Designing a nanobody against TonB

How can a nanobody's flexible loops hold a surface made largely of strands and loops? Exposed backbone needs hydrogen-bond partners, nonpolar side chains need cover from water, and charged groups lie among them. The target is the energy transducer TonB from Pseudacidovorax, possibly just one domain of it. All structures here are computed, and every effect on binding is a prediction drawn from them.

Target sequence: MKKLPAFLTLCFIFATGCATQHDTSKPTVIRSTPCPVAYPAEARANRWEGSALVSVLVESDGSVSEALIARSSGYEPLDQEALRLAKCMRYKPASDHGASRAAWMELPFKFLLAR

Starting nanobody: QVQLVESGGGLVQAGGSLRLSCAVSGRTSDIYDAGWFRQAPGKEREFVATINWIDGSTLYADSVKGRFTISRDTAKNMVFLQMNSLKIEDTALYYCAVGPFFGVGDPSDERFYDYWGQGTQVTVSS

Here is the predicted structure of the unmutated complex.
């Protein structure tokens, strides 16, 4: 009788060790719409289009402390708008075993003009 | 990578209703926009409706405003199109589409959408 609780506890500890792989998550975007979206005027006038990839550092409280262009669209006004939007959006922070953590994430943007 | 399967099409009388469904599978964590497009015989494919995957904001073609409603279920990775007060001119092959980009510009532009379904036929009879 006295040995059974110790063995059961040890088995549960080993079984729960596999569950730790499910206790992590990446940051995610949770809101994009409060951020006014406007095609940059210089880019519209020159008909510049393209894609940009922005990296953001999402802090444990969901705030963005850094934003940088990971892949340029080739046009500074488009890249600057992508950075602005990435800083303006809201984020759910990364989680590791129930604790929020700072982590990087990438946001792809695409800029297309009306035909 | 991402697969889309439309369903819910069929034959309906004018004034009737249909609900289209689109099941999205594969790498669904990167969806930012979802939409419905349609192509009538002899016409180019045209925009119907789009929904922002994250905040649920919507845009409709003028020809369907007030009659059609786009929605999504992010937990089930589903996109829907509720079509009410159907007209003969709504007859078309309806495509579901999703895009992996936060789009700036005109979300009705097909170039925002990288992944497309095979389409489901909607036929409206008089």
């Amino acid at each position: 009788m006295k040995k059974l609780p110790a063995f059961l506890t040890l088995c549960f500890i080993f079984a729960t060790g596999c569950a730790t792989q499910h206790d992590t998550s990446k940051p995610t975007v949770i809101r994009s719409t409060p951020c006014p979206v406007a095609y940059p005027a210089e880019a519209r006038a020159n008909r510049w289009e393209g894609s940009a990839l922005v990296s953001v550092l999402v802090e444990s409280d969901g705030s963005v402390s850094e934003a940088l262009i990971a892949r340029s669209s080739g046009y500074e006004p488009l890249d600057q708008e992508a950075l602005r939007l990435a800083k303006c959006m809201r984020y759910k922070p990364a989680s590791d075993h129930g604790a929020s953590r700072a982590a990087w994430m990438e946001l792809p943007f695409k800029f297309l003009l009306a035909r | 990578q991402v697969q889309l399967v439309e369903s819910g099409g069929g034959l309906v009388q004018a004034g009737g209703s249909l609900r289209l469904s689109c099941a999205v599978s594969g790498r669904t964590s990167d969806i930012y926009d979802a939409g419905w497009f349609r192509q009538a015989p002899g016409k180019e494919r045209e925009f119907v409706a789009t929904i922002n995957w994250i905040d649920g904001s919507t845009l409709y073609a003028d020809s369907v405003k007030g009659r059609f409603t786009i929605s999504r279920d992010t937990a089930k990775n589903m996109v829907f199109l509720q079509m009410n007060s159907l007209k003969i001119e709504d007859t078309a092959l309806y495509y579901c589409a999703v895009g992996p980009f936060f789009g700036v510009g005109d979300p009705s532009d097909e170039r925002f959408y990288d992944y497309w379904g095979q389409g489901t036929q909607v036929t409206v009879s008089s």

Numbering runs sequentially along each chain, without an antibody scheme. Substitutions are always in the nanobody, and TonB residues are marked as the target's. Each candidate is built on and compared with the template, the best design so far, and its substitutions are kept only if it improves on that template.

What does P100L do in CDR3? The candidate ranks better and becomes the template. Proline and leucine both only graze target P108, so contacts do not explain the gain. Removing proline's constraint on the backbone may help the loop.

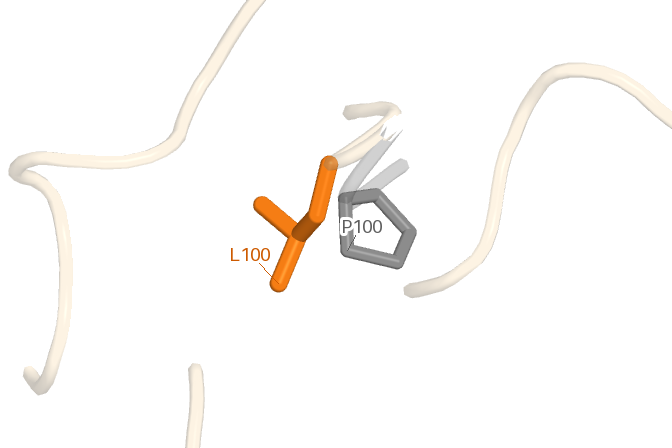
P100L, with no target residue close enough to draw; close-ups show old side chains in gray, new ones in orange and target residues in blue. Throughout, dashed lines are the polar contacts of just the one model drawn; the description keeps to bonds found in a majority of the models.

How does D55H in CDR2 fare with R111V in CDR3? The pair comes out far behind in the prediction. Histidine loses aspartate's hydrogen bond to target S32. Valine still rests against target L112 but gives up arginine's salt bridge to target E49 and hydrogen bonds to target K110 and L113. Either substitution could be responsible.

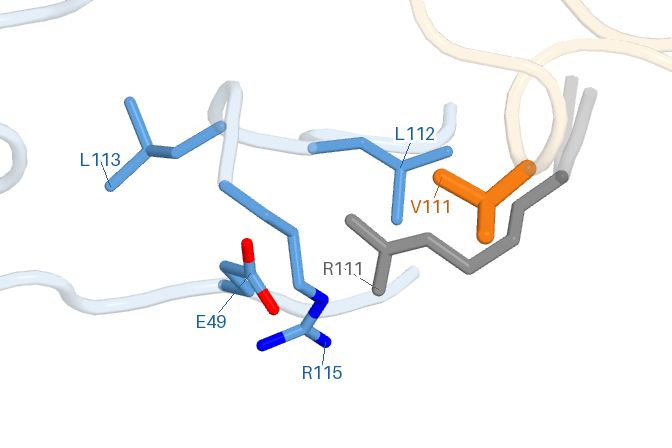
R111V with target E49, L112, L113 and R115.

What follows from G105N and F112Q, both in CDR3? They are predicted to destabilize the complex. Asparagine, like glycine, hardly reaches the target. Glutamine trades phenylalanine's packing against target K110 and L112 for a backbone hydrogen bond to that lysine. Nanobody V104 also loses its backbone bond to target L112, which may contribute.

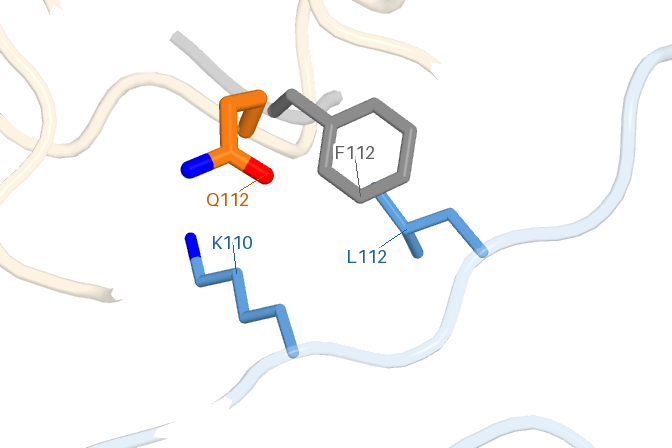
F112Q with target K110 and L112.

What about Y32D in CDR1 with V104L in CDR3? This candidate ranks far worse. Aspartate exchanges tyrosine's contact with target P108 for a salt bridge to target R31. Leucine keeps valine's backbone bonds but meets target L85 instead of Y39, while nanobody F102 loses target V37. The larger side chain may crowd its neighbor, though Y32D could also be costly.

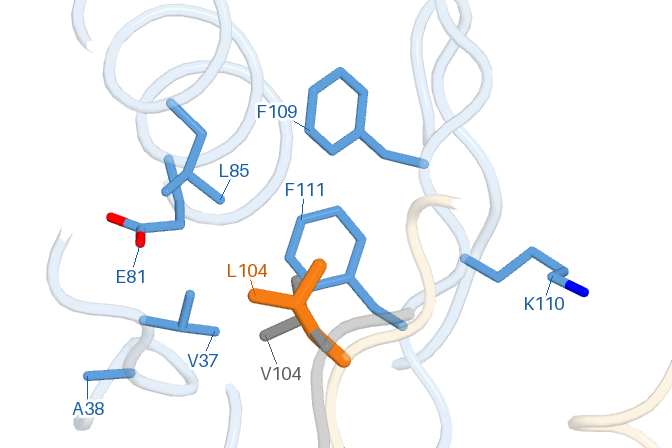
V104L with target V37, L85, F109 and F111.

Does D55H combined with V104F change the prediction? It is far inferior by the score. Histidine has no lasting contact where aspartate bonded to target S32. Phenylalanine leaves target Y39 for L85 and F109, the nanobody shifts its pose, and its F101 loses packing against target F109 and K110. Bulk at 104 is a plausible but unisolated cause.

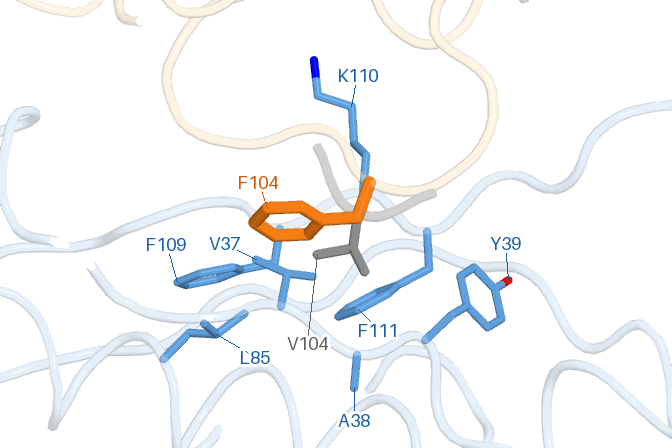
V104F with target V37, Y39, L85, F109 and F111.

What happens with F102L alone, in CDR3? It comes out behind in the prediction. Leucine preserves the backbone bonds to target P108 and K110 and the contacts with target M89 and F109, but loses target V37 and L85 while gaining L107. It probably fits this nonpolar hollow less well than the ring does.

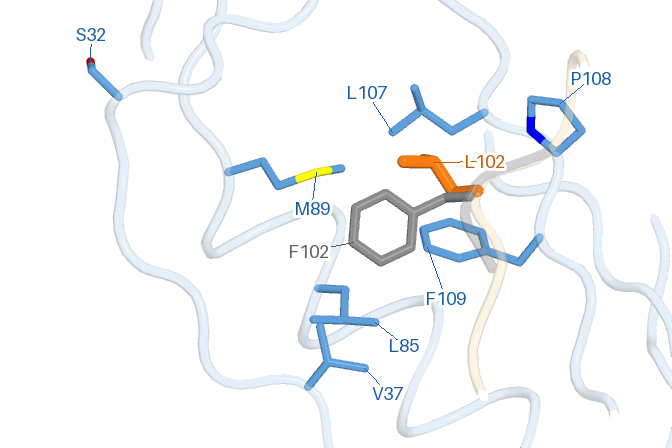
F102L with target V37, L85, M89, L107 and F109.

How does I54V in CDR2 compare? It ranks worse. Isoleucine lies against target V29, R31 and S32, whereas valine only brushes the target's 30–33 stretch. Being one carbon shorter apparently leaves it unable to pack closely.

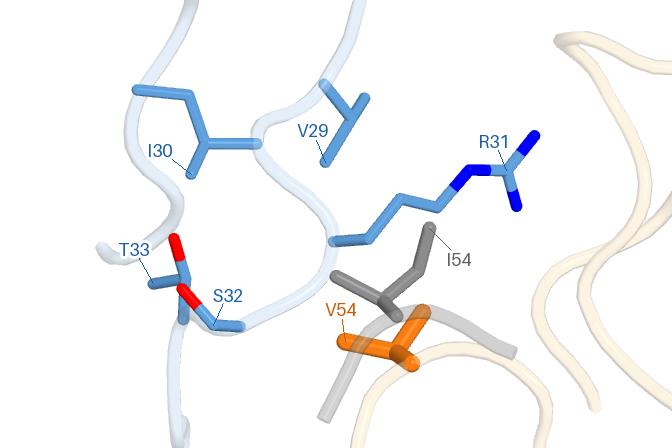
I54V with target V29, I30, R31, S32 and T33.

What do F101G and F112V do in CDR3? The candidate is inferior by the score. Glycine gives up the ring's packing against target P108, F109 and K110, and probably loosens the loop. Valine at 112 retains target L112 and trades packing on target K110 for a backbone bond, while nanobody R111 loses its bond to that lysine. The two effects cannot be separated.

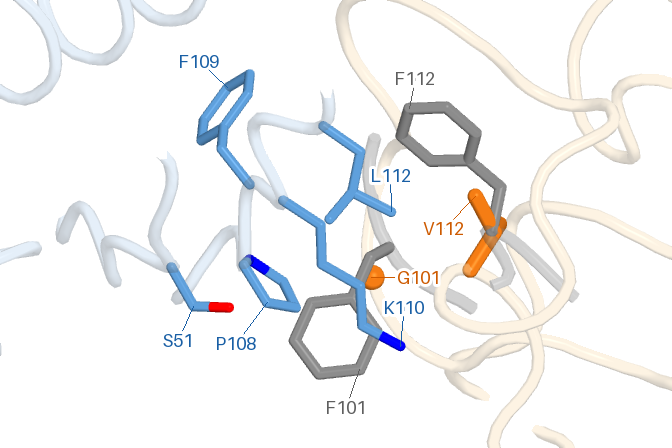
F101G and F112V with target P108, F109, K110 and L112.

And F102A with G105S, in the same loop? Together they are predicted to destabilize the complex. Alanine no longer reaches target V37, L85 or M89 and loses the backbone bond to target K110. Serine, unlike glycine, packs against target V37 and bonds to the backbone of target L112, but nanobody V104 loses target V37 and Y39. The new contacts seem insufficient to replace the lost nonpolar packing.

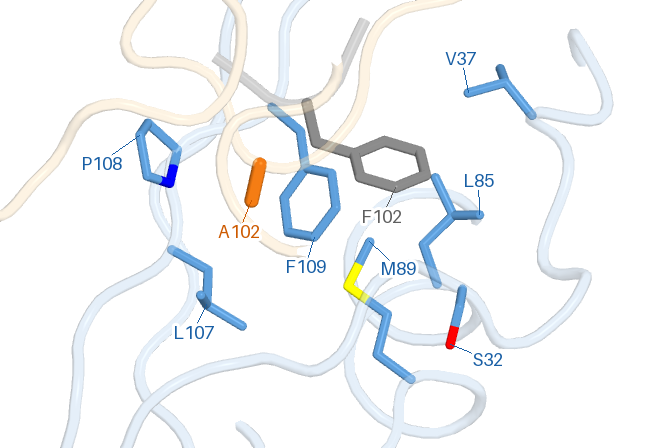
F102A with target V37, L85, M89, L107 and F109.

Where does D55P with V104Y rank? It ranks worse. Proline forfeits the hydrogen bond to target S32. Tyrosine keeps target V37, Y39 and the backbone bonds, and adds a hydrogen bond to target R44, but loses target F111. Either loss might outweigh the new bond.

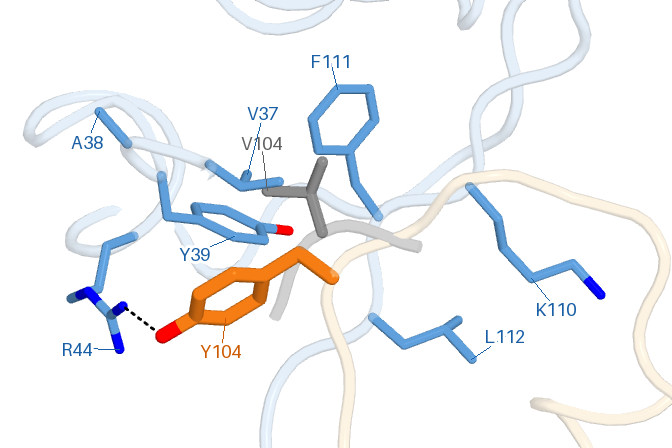
V104Y with target V37, Y39, R44 and F111.

What is the effect of L100V with F112T? The pair comes out ahead in the prediction, and both enter the template. Valine skims target P108 as leucine did, and threonine only lightly meets target K110 and L112, where phenylalanine packed. Contacts do not explain the improvement, but the ring at 112 is evidently dispensable in this combination.

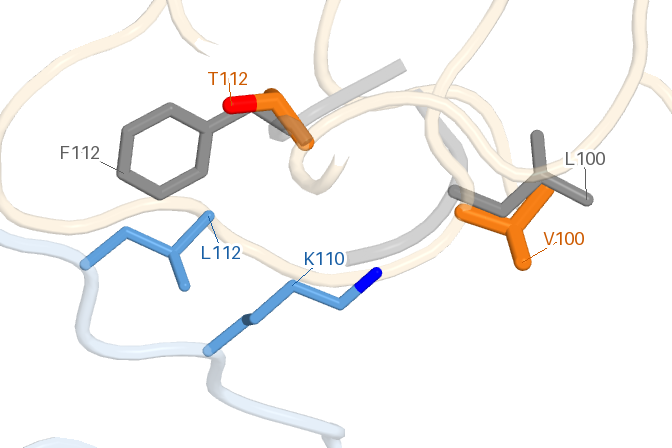
F112T and L100V with target K110 and L112.

How do D55E in CDR2 and G103T in CDR3 fare? They are predicted to stabilize the complex and are carried forward. In this template aspartate makes only glancing contact. The longer glutamate packs against target R31 and T33 and hydrogen-bonds to target S32 and the backbone of S32 and T33. Threonine adds packing against target L112 that glycine lacked. Both may contribute.

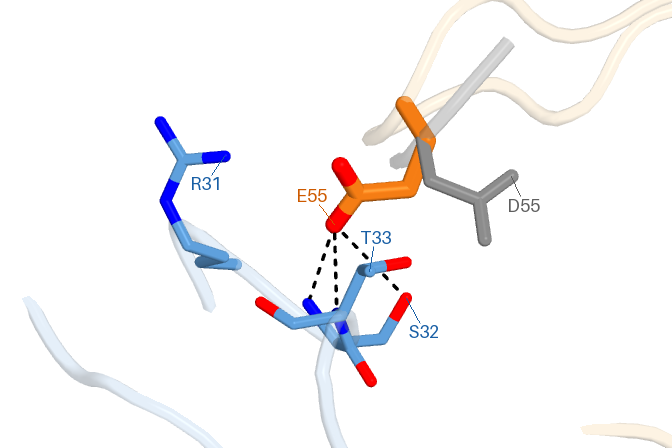
D55E with target R31, S32 and T33.

What does D106V do in CDR3? The ranking is about the same, so the template stands. Aspartate grazes target L112, while valine rests against target A114. This contact, probably at the rim of the interface, brings no clear predicted gain.

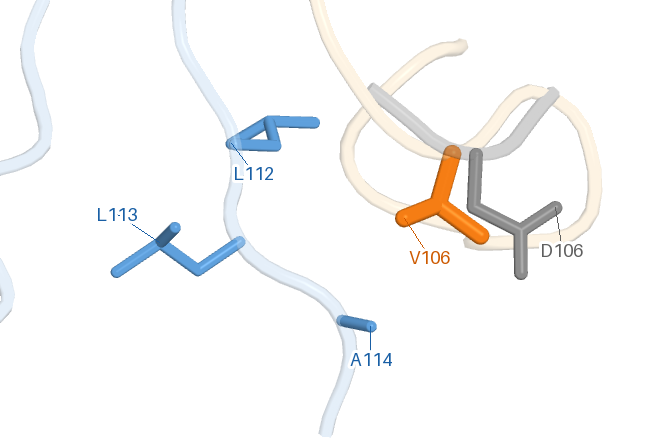
D106V with target L112, L113 and A114.

What about D30S in CDR1 with F102I? The prediction is essentially unchanged. Serine drops aspartate's faint contacts with target T28 and M105. Isoleucine keeps the backbone bonds and target M89 and F109, exchanging target S32 and V37 for L107. Its contacts resemble those of leucine, which ranked worse, so branching, the newer template or D30S may account for the difference.

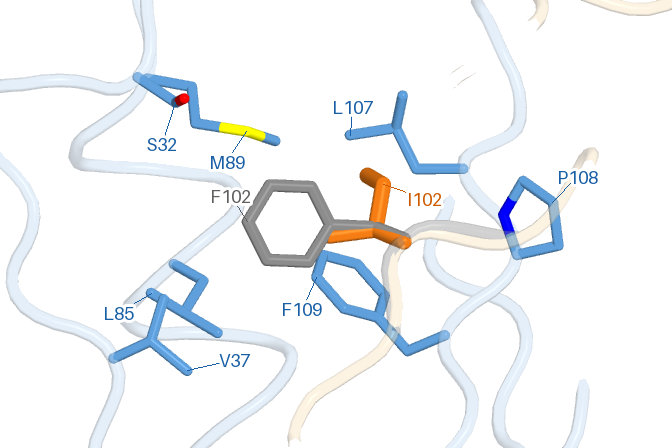
F102I with target S32, V37, M89, L107 and F109.

What does the charge reversal R111E do? It ranks level with the template and is not kept. Arginine pairs with target E49 but sits near the positive target R115. Glutamate pairs with that arginine instead, keeping the backbone bond to target K110 and contact with target L112. With opposite charges nearby, either sign seems able to find a partner.

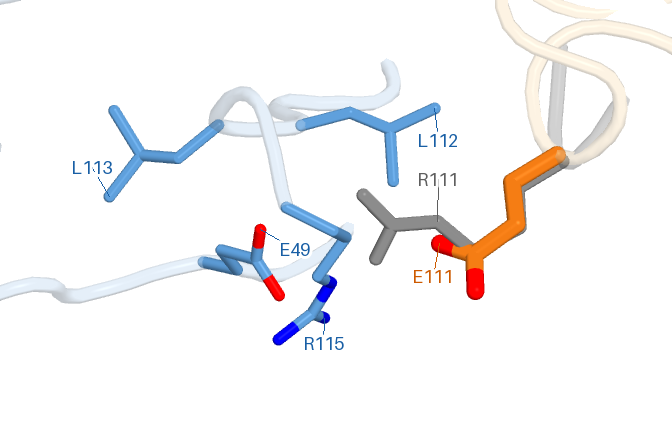
R111E with target E49, L112, L113 and R115.

How does T103Q fare with G105Y? The candidate comes out far behind in the prediction. Glutamine loses threonine's packing against target L112. Tyrosine spreads over target Y39 and L112 through A114, where glycine made little contact. Over in CDR2, I54 loses target V29 and E55 loses its bonds to the target backbone, suggesting that added bulk unsettles the wider fit.

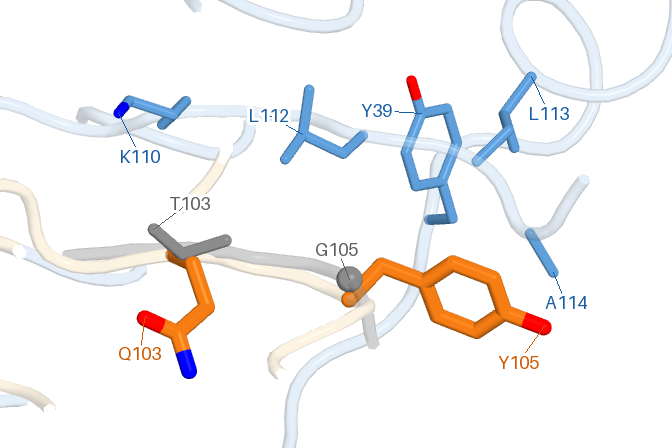
G105Y and T103Q with target Y39, K110, L112, L113 and A114.

What comes of D106Y? It is about equal by the score and is not adopted. Tyrosine lies against target L113 and A114, beyond aspartate's light touch on target L112, while nanobody I54 loses target R31. As with valine here, more contact yields no clear predicted benefit.

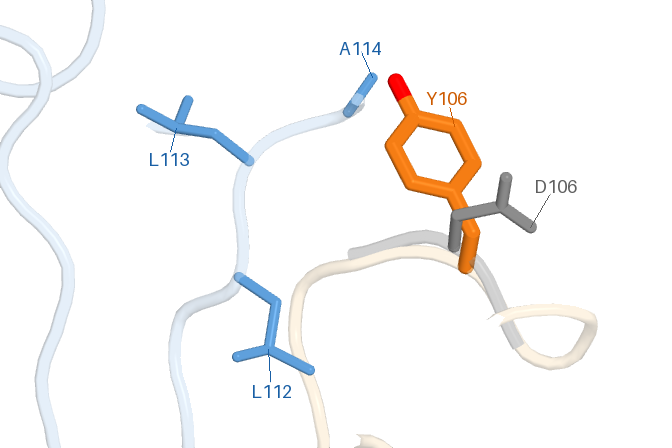
D106Y with target L112, L113 and A114.

What if E55D and V100P restore two starting residues? The candidate ranks far worse. Aspartate replaces glutamate's hydrogen bonds to target S32 and T33 with a backbone bond to target R31, and nanobody R72 now lies near that like charge. Proline grazes target P108 just as valine does. Shorter reach at 55 and a constrained backbone at 100 may both matter.

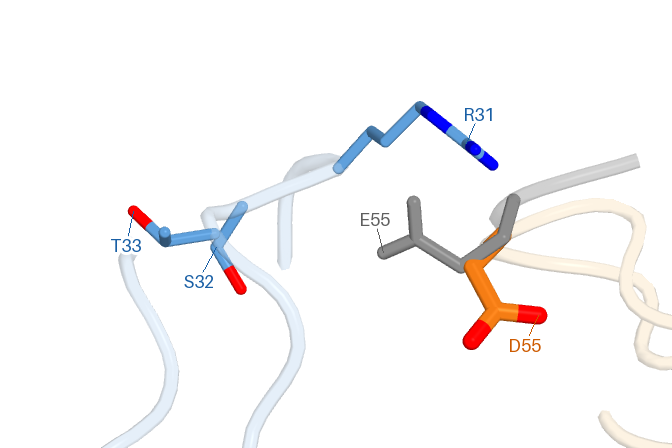
E55D with target R31, S32 and T33.

The best design carries D55E, P100V, G103T and F112T. It ranks far better than the start, and its interface is predicted with confidence.

Final nanobody: QVQLVESGGGLVQAGGSLRLSCAVSGRTSDIYDAGWFRQAPGKEREFVATINWIEGSTLYADSVKGRFTISRDTAKNMVFLQMNSLKIEDTALYYCAVGVFFTVGDPSDERTYDYWGQGTQVTVSS

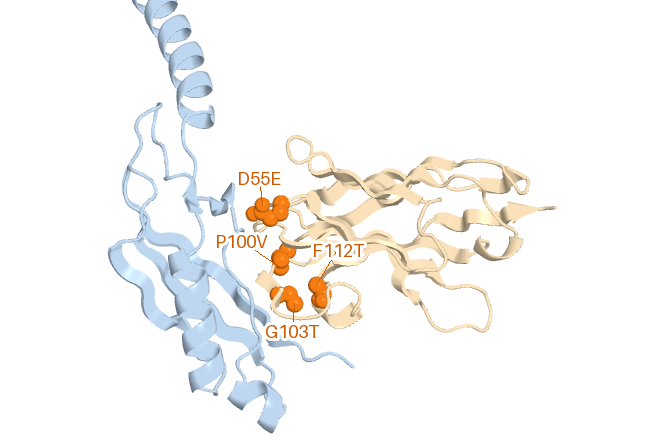
The final complex, with the target in pale blue, the nanobody in pale orange and side chains that differ from the start as orange spheres.

The predictions favor a CDR3 that pairs its backbone with target P108, K110 and L112 while covering the nonpolar surface alongside. Phenylalanine at 101 lies over target P108 through K110. Position 102 favors a large hydrophobic side chain against target M89 and F109: phenylalanine, or possibly isoleucine. Compact valine at 104 fits target V37, Y39 and F111. In CDR2, the predictions favor isoleucine at 54 against target V29 through R31, and glutamate at 55 reaching target S32 and T33. Threonines at 103 and 112 and valine at 100 belong to favored pairs, without individual proof.

Around this core, nanobody D109 and D114 form modeled salt bridges with target R115 and K110. Position 111 accepts arginine or glutamate, and 106 tolerates varied side chains. The predictions argue against proline at 100, valine at 54 and leucine at 102. Less certainly, because these were tried only in pairs, they disfavor stripping the side chain from 101 or 102, histidine or proline at 55, and larger residues at 104 or 105.